The target is FlgB from Planctomycetota, a rod protein of the flagellar basal body. The site considered here is mostly helical, bringing together an early, a middle and a late stretch of the chain, along with the N-terminal tip.

Target sequence: MNLMSLITDNIAEILIKIVKFTQTRQKILIQNIINVQNPGFVPKELEVDEFSIVINNAVDEHIRNQRLVLHDTENIKFGHSGSIEVKPVVDEHGKKLLAQNQTEYIERQISKLWENSLNQKVAAELLRQKQGTIPIDY

The binder is a 116-residue nanobody, which starts as: QLQLVESGGGLVQAGGSMRLSCAASGTILFMVMGWHRQAPGKQRELVAKIGYGDTTYDDSVKGRFTISRDNTKNTVYLQMNSLKVEDTAVYYCAAVNLFRSEFSYWGQGTQVTVSS

In silico complex, binder last:
């Protein structure tokens, strides 16, 4: 058994969802940083916990039954054609930080951006091992 | 749900070597894996962490310890060389899913005792 046999078509589909989710999240986190001085700006975030639960459950289902199941959540819809739509929500903690401590707010956004980039890198590398290259243009 | 079982611990002379293994009950493909240790009277501390080609080591073990993973066997290893008495501890295997920052799955630990 080798690493290529572990990255099935179902796992590759999950990895594509991870890449798409992290791309959307990156844009939102960058907007949170760029708008730090904009009066009335309300920071946004994606529901990372909802996504993590869906991904973990999808991996478990694949391991047990060799089926891909991606259940919609309140804020994340997977669509009929395998697309993903992610609804941003108000970052309530970030909103409080922005009002109270701008330095800590920026540090938190940068920390999230770093974490998001790491998750994207992991997903992209696993896809590359399966498919040779990531099919997504930036 | 994921269970982690450590093995390979025991008694070893200072300057010696030992290899710890951690067997997972399921896939570790989407996980960051780590080894932690807890010496008597001290807090549990990260020893080594491995993702997908990237590793992190505590300064006290850098150059002496090597973490590795075999995703086809769902197993993680810690090769410990040039062991010192201060490496004596219970060693724990740990795992965390993507998008999480704190290790969520823990083994029961294996004792490593380094005698002078």
């Amino acid at each position: 058994m080798n690493l290529m046999s572990l990255i099935t078509d179902n796992i590759a589909e999950i990895l594509i969802k991870i890449v798409k989710f992290t791309q959307t999240r990156q844009k939102i986190l960058i907007q949170n940083i760029i708008n730090v001085q904009n009066p009335g700006f309300v920071p946004k975030e994606l529901e990372v916990d909802e996504f993590s639960i869906v991904i973990n459950n999808a991996v478990d289902e694949h391991i047990r039954n060799q089926r891909l199941v991606l259940h919609d959540t309140e804020n994340i819809k997977f669509g009929h054609s395998g697309s993903i739509e992610v609804k941003p929500v108000v970052d309530e903690h970030g909103k409080k930080l922005l009002a109270q401590n701008q330095t800590e707010y920026i540090e938190r956004q940068i920390s999230k951006l770093w974490e998001n980039s790491l998750n994207q890198k992991v997903a992209a590398e696993l896809l590359r091992q399966k498919q040779g290259t990531i099919p997504i243009d930036y | 749900q994921l269970q982690l079982v450590e093995s390979g611990g025991g008694l070893v002379q200072a300057g010696g070597s030992m290899r710890l293994s951690c067997a997972a009950s399921g896939t570790i493909l989407f996980m960051v894996m780590g080894w932690h240790r807890q010496a008597p009277g001290k807090q549990r501390e990260l020893v080594a962490k491995i993702g997908y080609g990237d590793t992190t080591y505590d300064d006290s073990v850098k150059g002496r310890f090597t973490i590795s993973r075999d995703n086809t066997k769902n197993t993680v290893y810690l090769q410990m060389n040039s062991l010192k008495v201060e490496d004596t501890a219970v060693y724990y295997c740990a795992a965390v899913n993507l998008f999480r920052s704190e290790f969520s799955y823990w083994g029961q630990g294996t004792q490593v005792t380094v005698s002078s």

All structures and binding outcomes here are computed predictions, and none is measured. Numbering runs sequentially along each chain, without an antibody scheme. Each round mutates the binder and is compared with the baseline, the best design so far.

Round 1 makes G53->D in CDR2. The starting design has no reliable pose, so the glycine's neighbours are unknown. The variant's predicted affinity increases, and it becomes the baseline. D53 forms a salt bridge with target K121, which plausibly helps locate the loop.

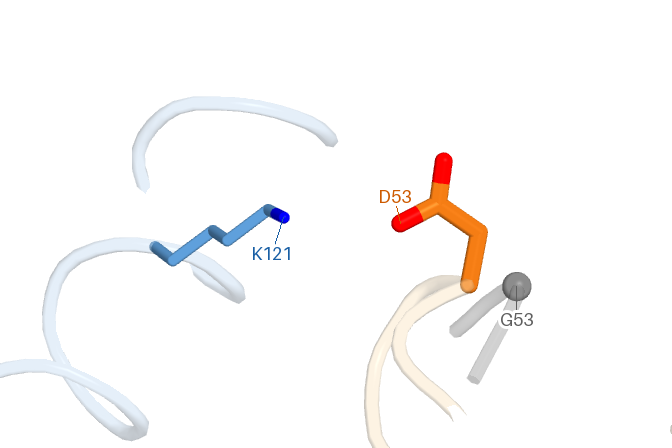
G53->D beside target K121, with the old residue in gray, the new side chain in orange and the target residue in blue. Throughout, dashed lines are the polar contacts of just the one model drawn; the text follows the consensus of the predictions, so the two can differ.

Round 2 pairs F30->Y in CDR1 with D54->L in CDR2. F30 lies against target I11, I14, L15, I18 and V59, while D54 only grazes L118 and K121. Predicted binding deteriorates, and the baseline stands. The variant has no dependable pose to inspect. A hydroxyl could be costly among so many aliphatic side chains, but either mutation may be responsible.

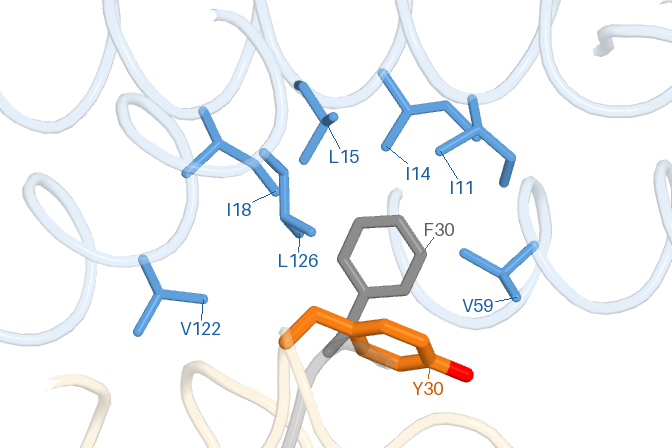
F30->Y with target I11, I14, L15, I18 and V59.

Round 3 combines G51->R and Y52->F in CDR2. G51 makes no consistent contact; Y52 rests on target V122, E125, L126 and Q129, hydrogen bonding to the last. The computed result is a large improvement, and both mutations carry forward. In a shifted pose, R51 lies against target L118 and hydrogen bonds to N119, while F52 covers V122 and L126. Binder T27 leaves target I63 for N56 and V59, and its backbone bonds to D60. Arginine's reach may supply a missing anchor, though the two mutations cannot be separated here.

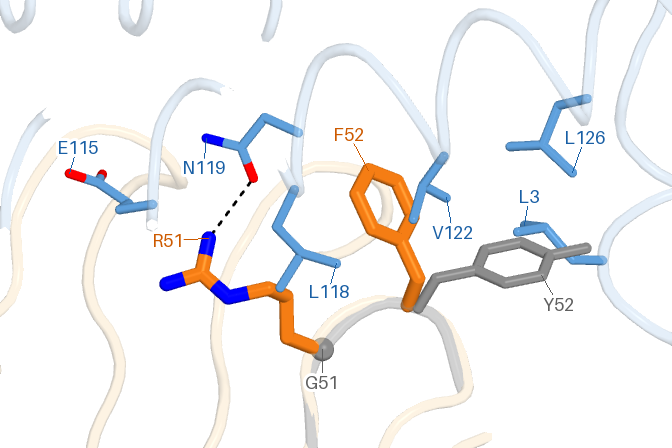
G51->R and Y52->F near target L118, N119, V122 and L126, with the old binder laid onto the new pose.

Round 4 makes F99->L and R100->S in CDR3. F99 sits among target F21, V48 and F51; R100 touches V48, pairs with D49 and bonds through its backbone to E115. Affinity is expected to sink below the baseline, so neither is kept. L99 loses V48 despite gaining target N119 and a backbone bond to R25, and S100 only skims the surface. The missing ring and the lost salt bridge are both plausible costs.

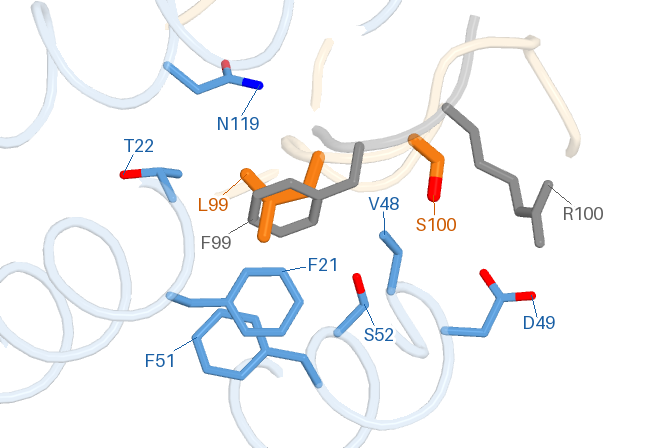
F99->L and R100->S with target F21, V48, D49 and F51.

Round 5 tries L98->Q in CDR3, where the leucine's backbone hydrogen bonds to target N119. Predicted affinity is maintained, and the baseline keeps its leucine. Q98 preserves the bond and also leans on N119. A main-chain interaction can survive a change of side chain, which may explain the tolerance.

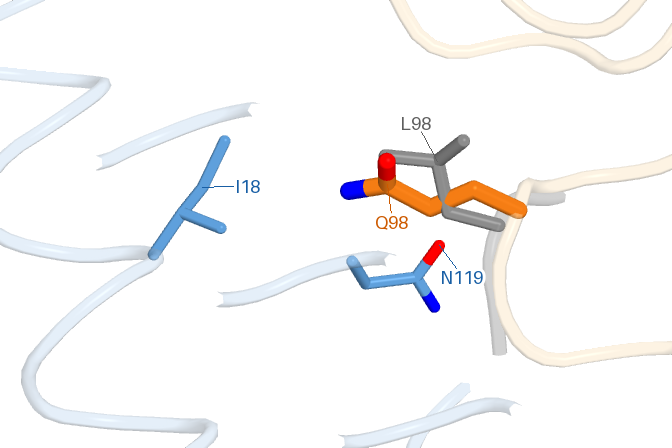
L98->Q beside target I18 and N119.

Round 6 pairs T27->M in CDR1 with N97->H in CDR3. T27 contacts target N56, V59 and D60, with its backbone bond to D60; N97 hydrogen bonds to D49 and touches S52. Modelled binding weakens, and the pair is dropped. M27 now meets target I11 and V59, and H97 meets N56. Both hydrogen bonds are gone, suggesting that the larger side chains fit these polar contacts poorly.

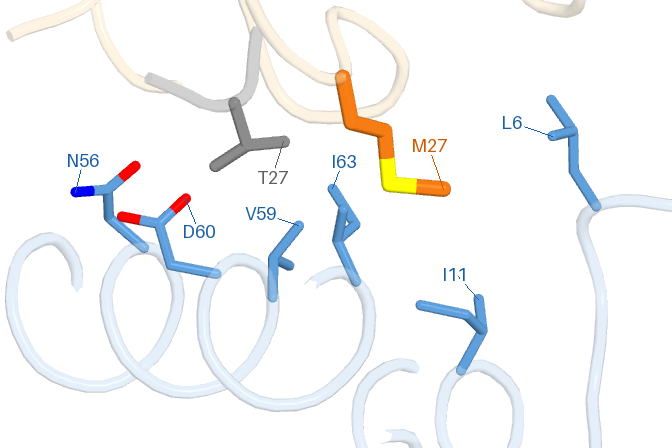
T27->M with target I11, N56, V59 and D60.

Round 7 makes M31->Y in CDR1 together with F52->Y. M31 scarcely reaches target N56, and F52 covers V122 and L126. The prediction is a setback, leaving the baseline unchanged. Y31 settles against N56, and Y52 keeps both partners while adding target L3. These contacts do not explain the decline.

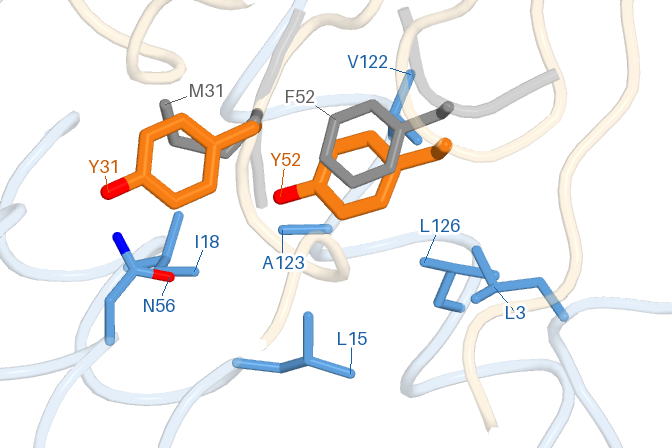
M31->Y and F52->Y with target L3, N56, V122 and L126.

Round 8 tests F52->N alone, replacing the ring that lies over target V122 and L126. Affinity is predicted to fall far below the baseline, so F52 stays. N52 touches only V122, and binder T27 loses its hold on target N56 and D60. A small polar amide probably covers this hydrophobic helix face poorly, with effects that reach CDR1.

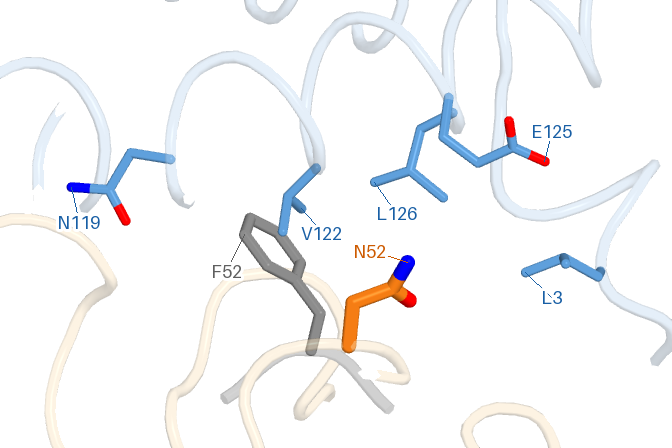
F52->N with target L3, N119, V122 and L126.

Round 9 combines F52->Y with L98->I. F52 again starts on target V122 and L126, and L98 has its backbone bond to N119. Predicted affinity increases, and this is the new baseline. Y52 keeps V122 and hydrogen bonds to N119; I98 retains its own bond and presses against N119, as binder F99 now does too. This gathering of two loops around one asparagine may explain the gain. The same tyrosine was part of the setback in round 7, so its partner mutation seems to matter, and neither change here earns the credit alone.

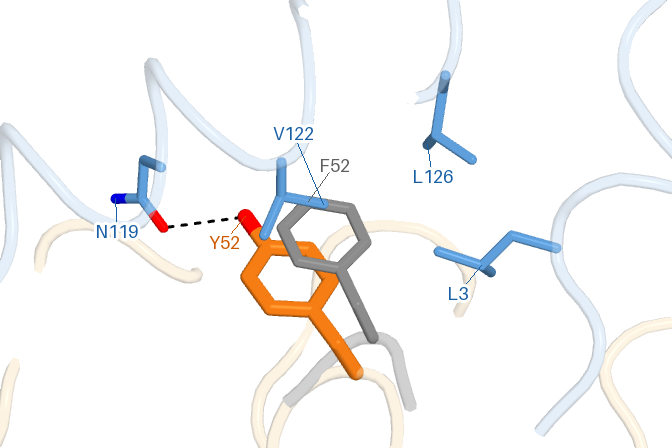
F52->Y with target L3, N119, V122 and L126.

Round 10 makes Y52->M, replacing the tyrosine that bonds to target N119 and rests on V122. Computed binding deteriorates, and Y52 is retained. M52 touches target L3 and V122 but makes no bond to N119, which binder F99 also releases. Hydrophobicity alone appears not to replace a ring bearing a hydroxyl.

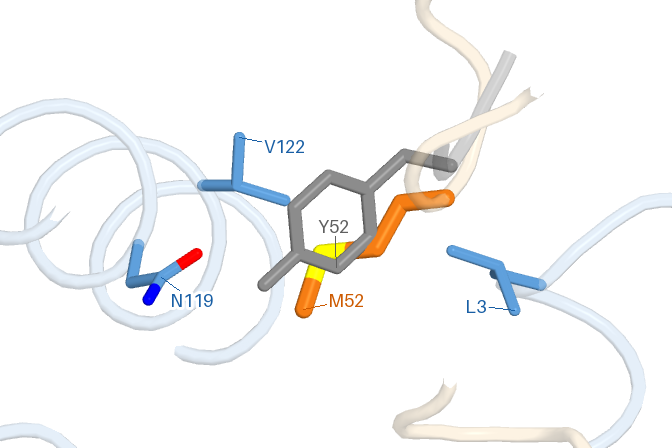
Y52->M with target L3, N119 and V122.

Round 11 pairs D53->E with D54->Y. In the current pose D53 touches target M1 and hydrogen bonds to its backbone, while D54 has no regular partner. The change is predicted to be neutral, and the baseline stands. E53 stays on M1 without the bond, and Y54 reaches target L118. The loss and gain may cancel, or both may matter little.

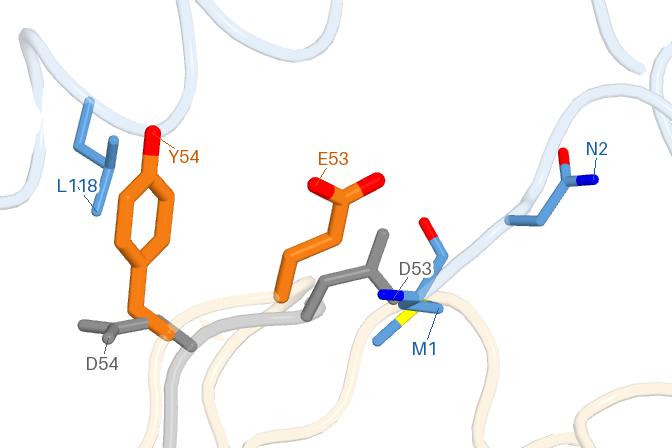
D53->E and D54->Y with target M1, N2 and L118.

Round 12 makes D53->L and F99->M. D53 holds target M1, and F99 contacts F21, V48, F51 and N119. Affinity is expected to drop well below the baseline, and neither mutation is kept. L53 finds no stable contact, M99 retains only F21 and F51, and binder T27 lets go of target N56 and D60. Leucine's side chain cannot hydrogen bond, and a flexible methionine probably fills the aromatic patch less well than a ring.

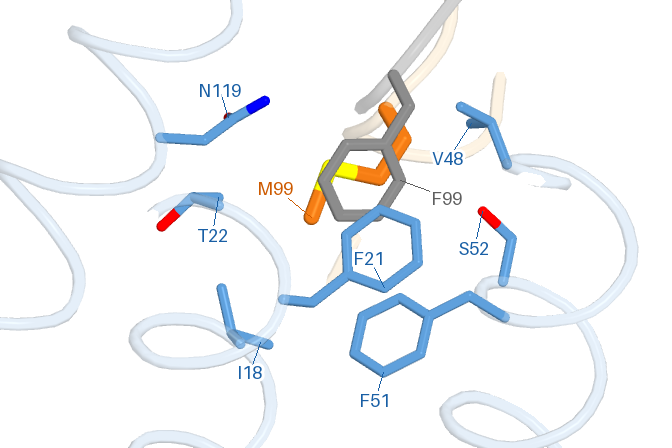
F99->M with target F21, V48, F51 and N119.

Round 13 combines R51->H and Y52->E. R51 lies on target L118, while Y52 engages N119 and V122. Predicted affinity decreases sharply, so the baseline is unchanged. H51 and E52 still touch L118 and V122 respectively, but the bond to N119 disappears, as does binder T27's bond to target D60. Placing a carboxylate against valine is a likely part of the penalty.

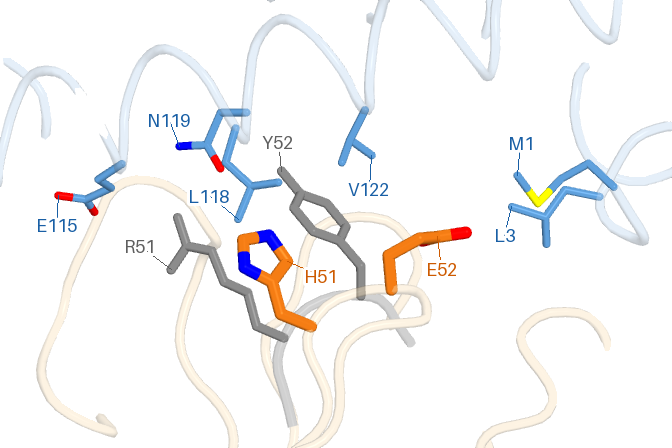
R51->H and Y52->E with target E115, L118, N119 and V122.

Round 14 makes G26->K and L29->I in CDR1. G26 just brushes target D60, and L29 rests on L3. Modelled binding worsens, and both are discarded. K26 only grazes target N57 and D60, forming no salt bridge, and I29 trades L3 for L6. The altered branching may fit less well, but the contacts offer no firm explanation.

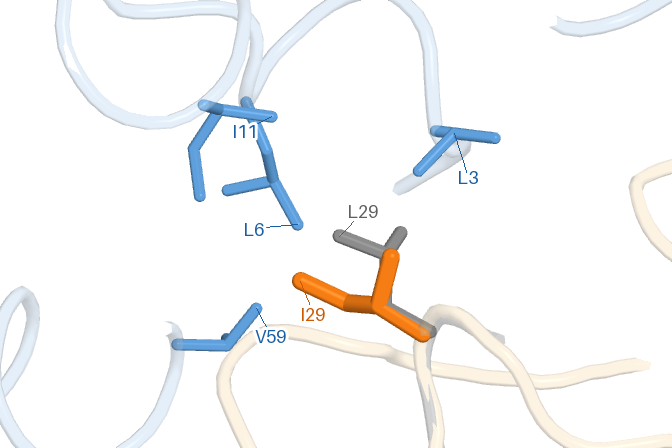
L29->I with target L3, L6, I11 and V59.

Round 15 introduces Y52->R and N97->R. Y52 bonds to target N119 and touches V122; N97 bonds to D49 and touches S52. The computed outcome is a large setback, and the baseline holds. The pose moves, with R52 forming a salt bridge to target E125 and R97 lying on N56. Both original hydrogen bonds vanish and binder I98 loses N119, apparently more than one new ion pair can repay.

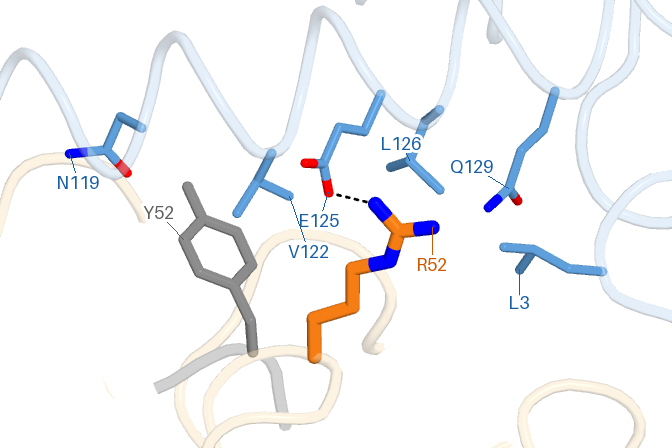
Y52->R with target N119, V122, E125 and L126.

Round 16 pairs T27->I with R100->K. T27 sits against target N56, V59 and D60, bonding to the last, and R100 touches V48 and pairs with D49. Affinity is predicted to fall below the baseline, so neither carries forward. In a shifted pose, I27 contacts target V59 and I63, while K100 touches S52 and makes no salt bridge. Binder N97 also loses D49. Keeping the positive charge seems insufficient to preserve this network, although I27 could be driving the shift.

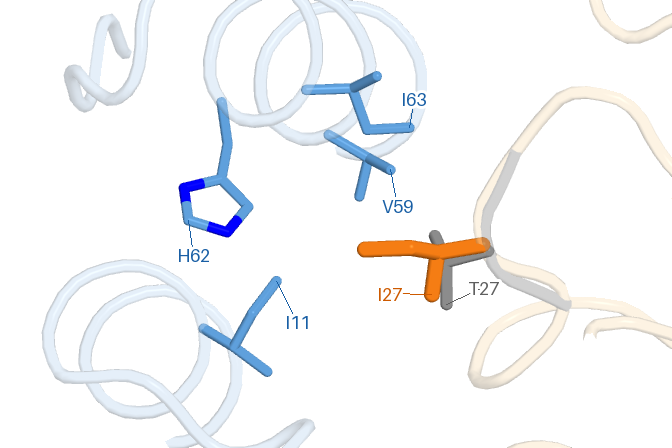
T27->I near target I11, V59, H62 and I63, with the old binder laid onto the new pose.

Round 17 makes R51->Y and I98->T. R51 contacts target L118, and I98 both touches and bonds to N119. Predicted affinity decreases greatly, and the baseline stays. Y51 adds target V122 and a bond to N119, while T98 keeps only the backbone bond. The pose also shifts, pulling binder T27 off target N56 and D60, so the local gains probably come at the expense of the wider fit.

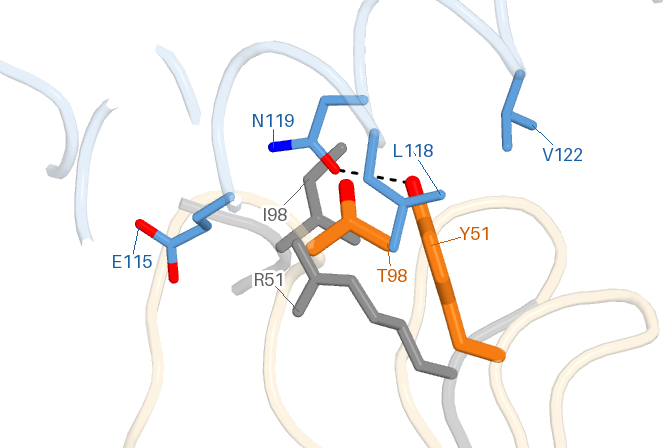
R51->Y and I98->T with target E115, L118, N119 and V122.

Round 18 combines L29->V and F30->L. L29 touches target L3, and F30 spans I14, L15, I18, I55 and V59. Computed binding deteriorates markedly, and the pair is dropped. V29 keeps L3 and adds V59, but L30 no longer reaches I14 or L15, and binder T27 loses its backbone bond. The smaller side chains likely underfill this hydrophobic surface, a loss that a new salt bridge from binder R51 to target E115 does not offset.

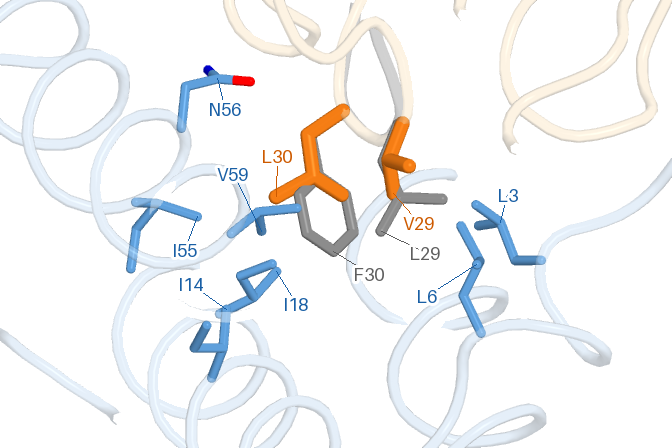
L29->V and F30->L with target L3, I14, I18, I55 and V59.

The best design overall comes from round 9 and is predicted to bind far better than the start. It carries G51->R, G53->D and L98->I, with position 52 back at its original tyrosine.

Final sequence: QLQLVESGGGLVQAGGSMRLSCAASGTILFMVMGWHRQAPGKQRELVAKIRYDDTTYDDSVKGRFTISRDNTKNTVYLQMNSLKVEDTAVYYCAAVNIFRSEFSYWGQGTQVTVSS

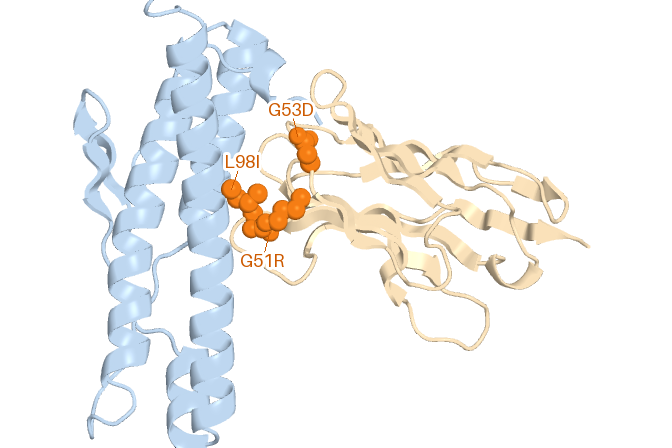
The whole final complex, with the target in pale blue, the binder in pale orange and the side chains that differ from the start as orange spheres.

Against this target, the predictions favor an aromatic anchor in each binder loop. F30 covers the aliphatic patch of target I14, L15, I18, I55 and V59, and F99 sits among F21, V48 and F51, though both were only ever changed in pairs. The evidence is most direct at binder position 52, over target V122, where single replacements of the ring by asparagine or methionine weaken predicted binding.

Around these anchors, the favored design makes specific polar contacts. Binder Y52 and the backbone of I98 bond to target N119, with the long R51 side chain alongside on L118. Binder N97 and R100 hold target D49, and D53 bonds to the backbone of M1. The small binder residue T27 offers its backbone to target D60, and every variant that loses this bond is predicted to bind less well. Binder L29 on target L3 and the framework residues R69, N71 and T72 on target M1 or L6 complete the interface.

The predictions leave some latitude, tolerating glutamine at binder position 98 and the combination of E53 with Y54. They argue against shrinking the aromatic anchors, putting a charge at 52, enlarging 27 or 97, or giving up the arginine at 100, and against gaining a local contact by dislodging another loop.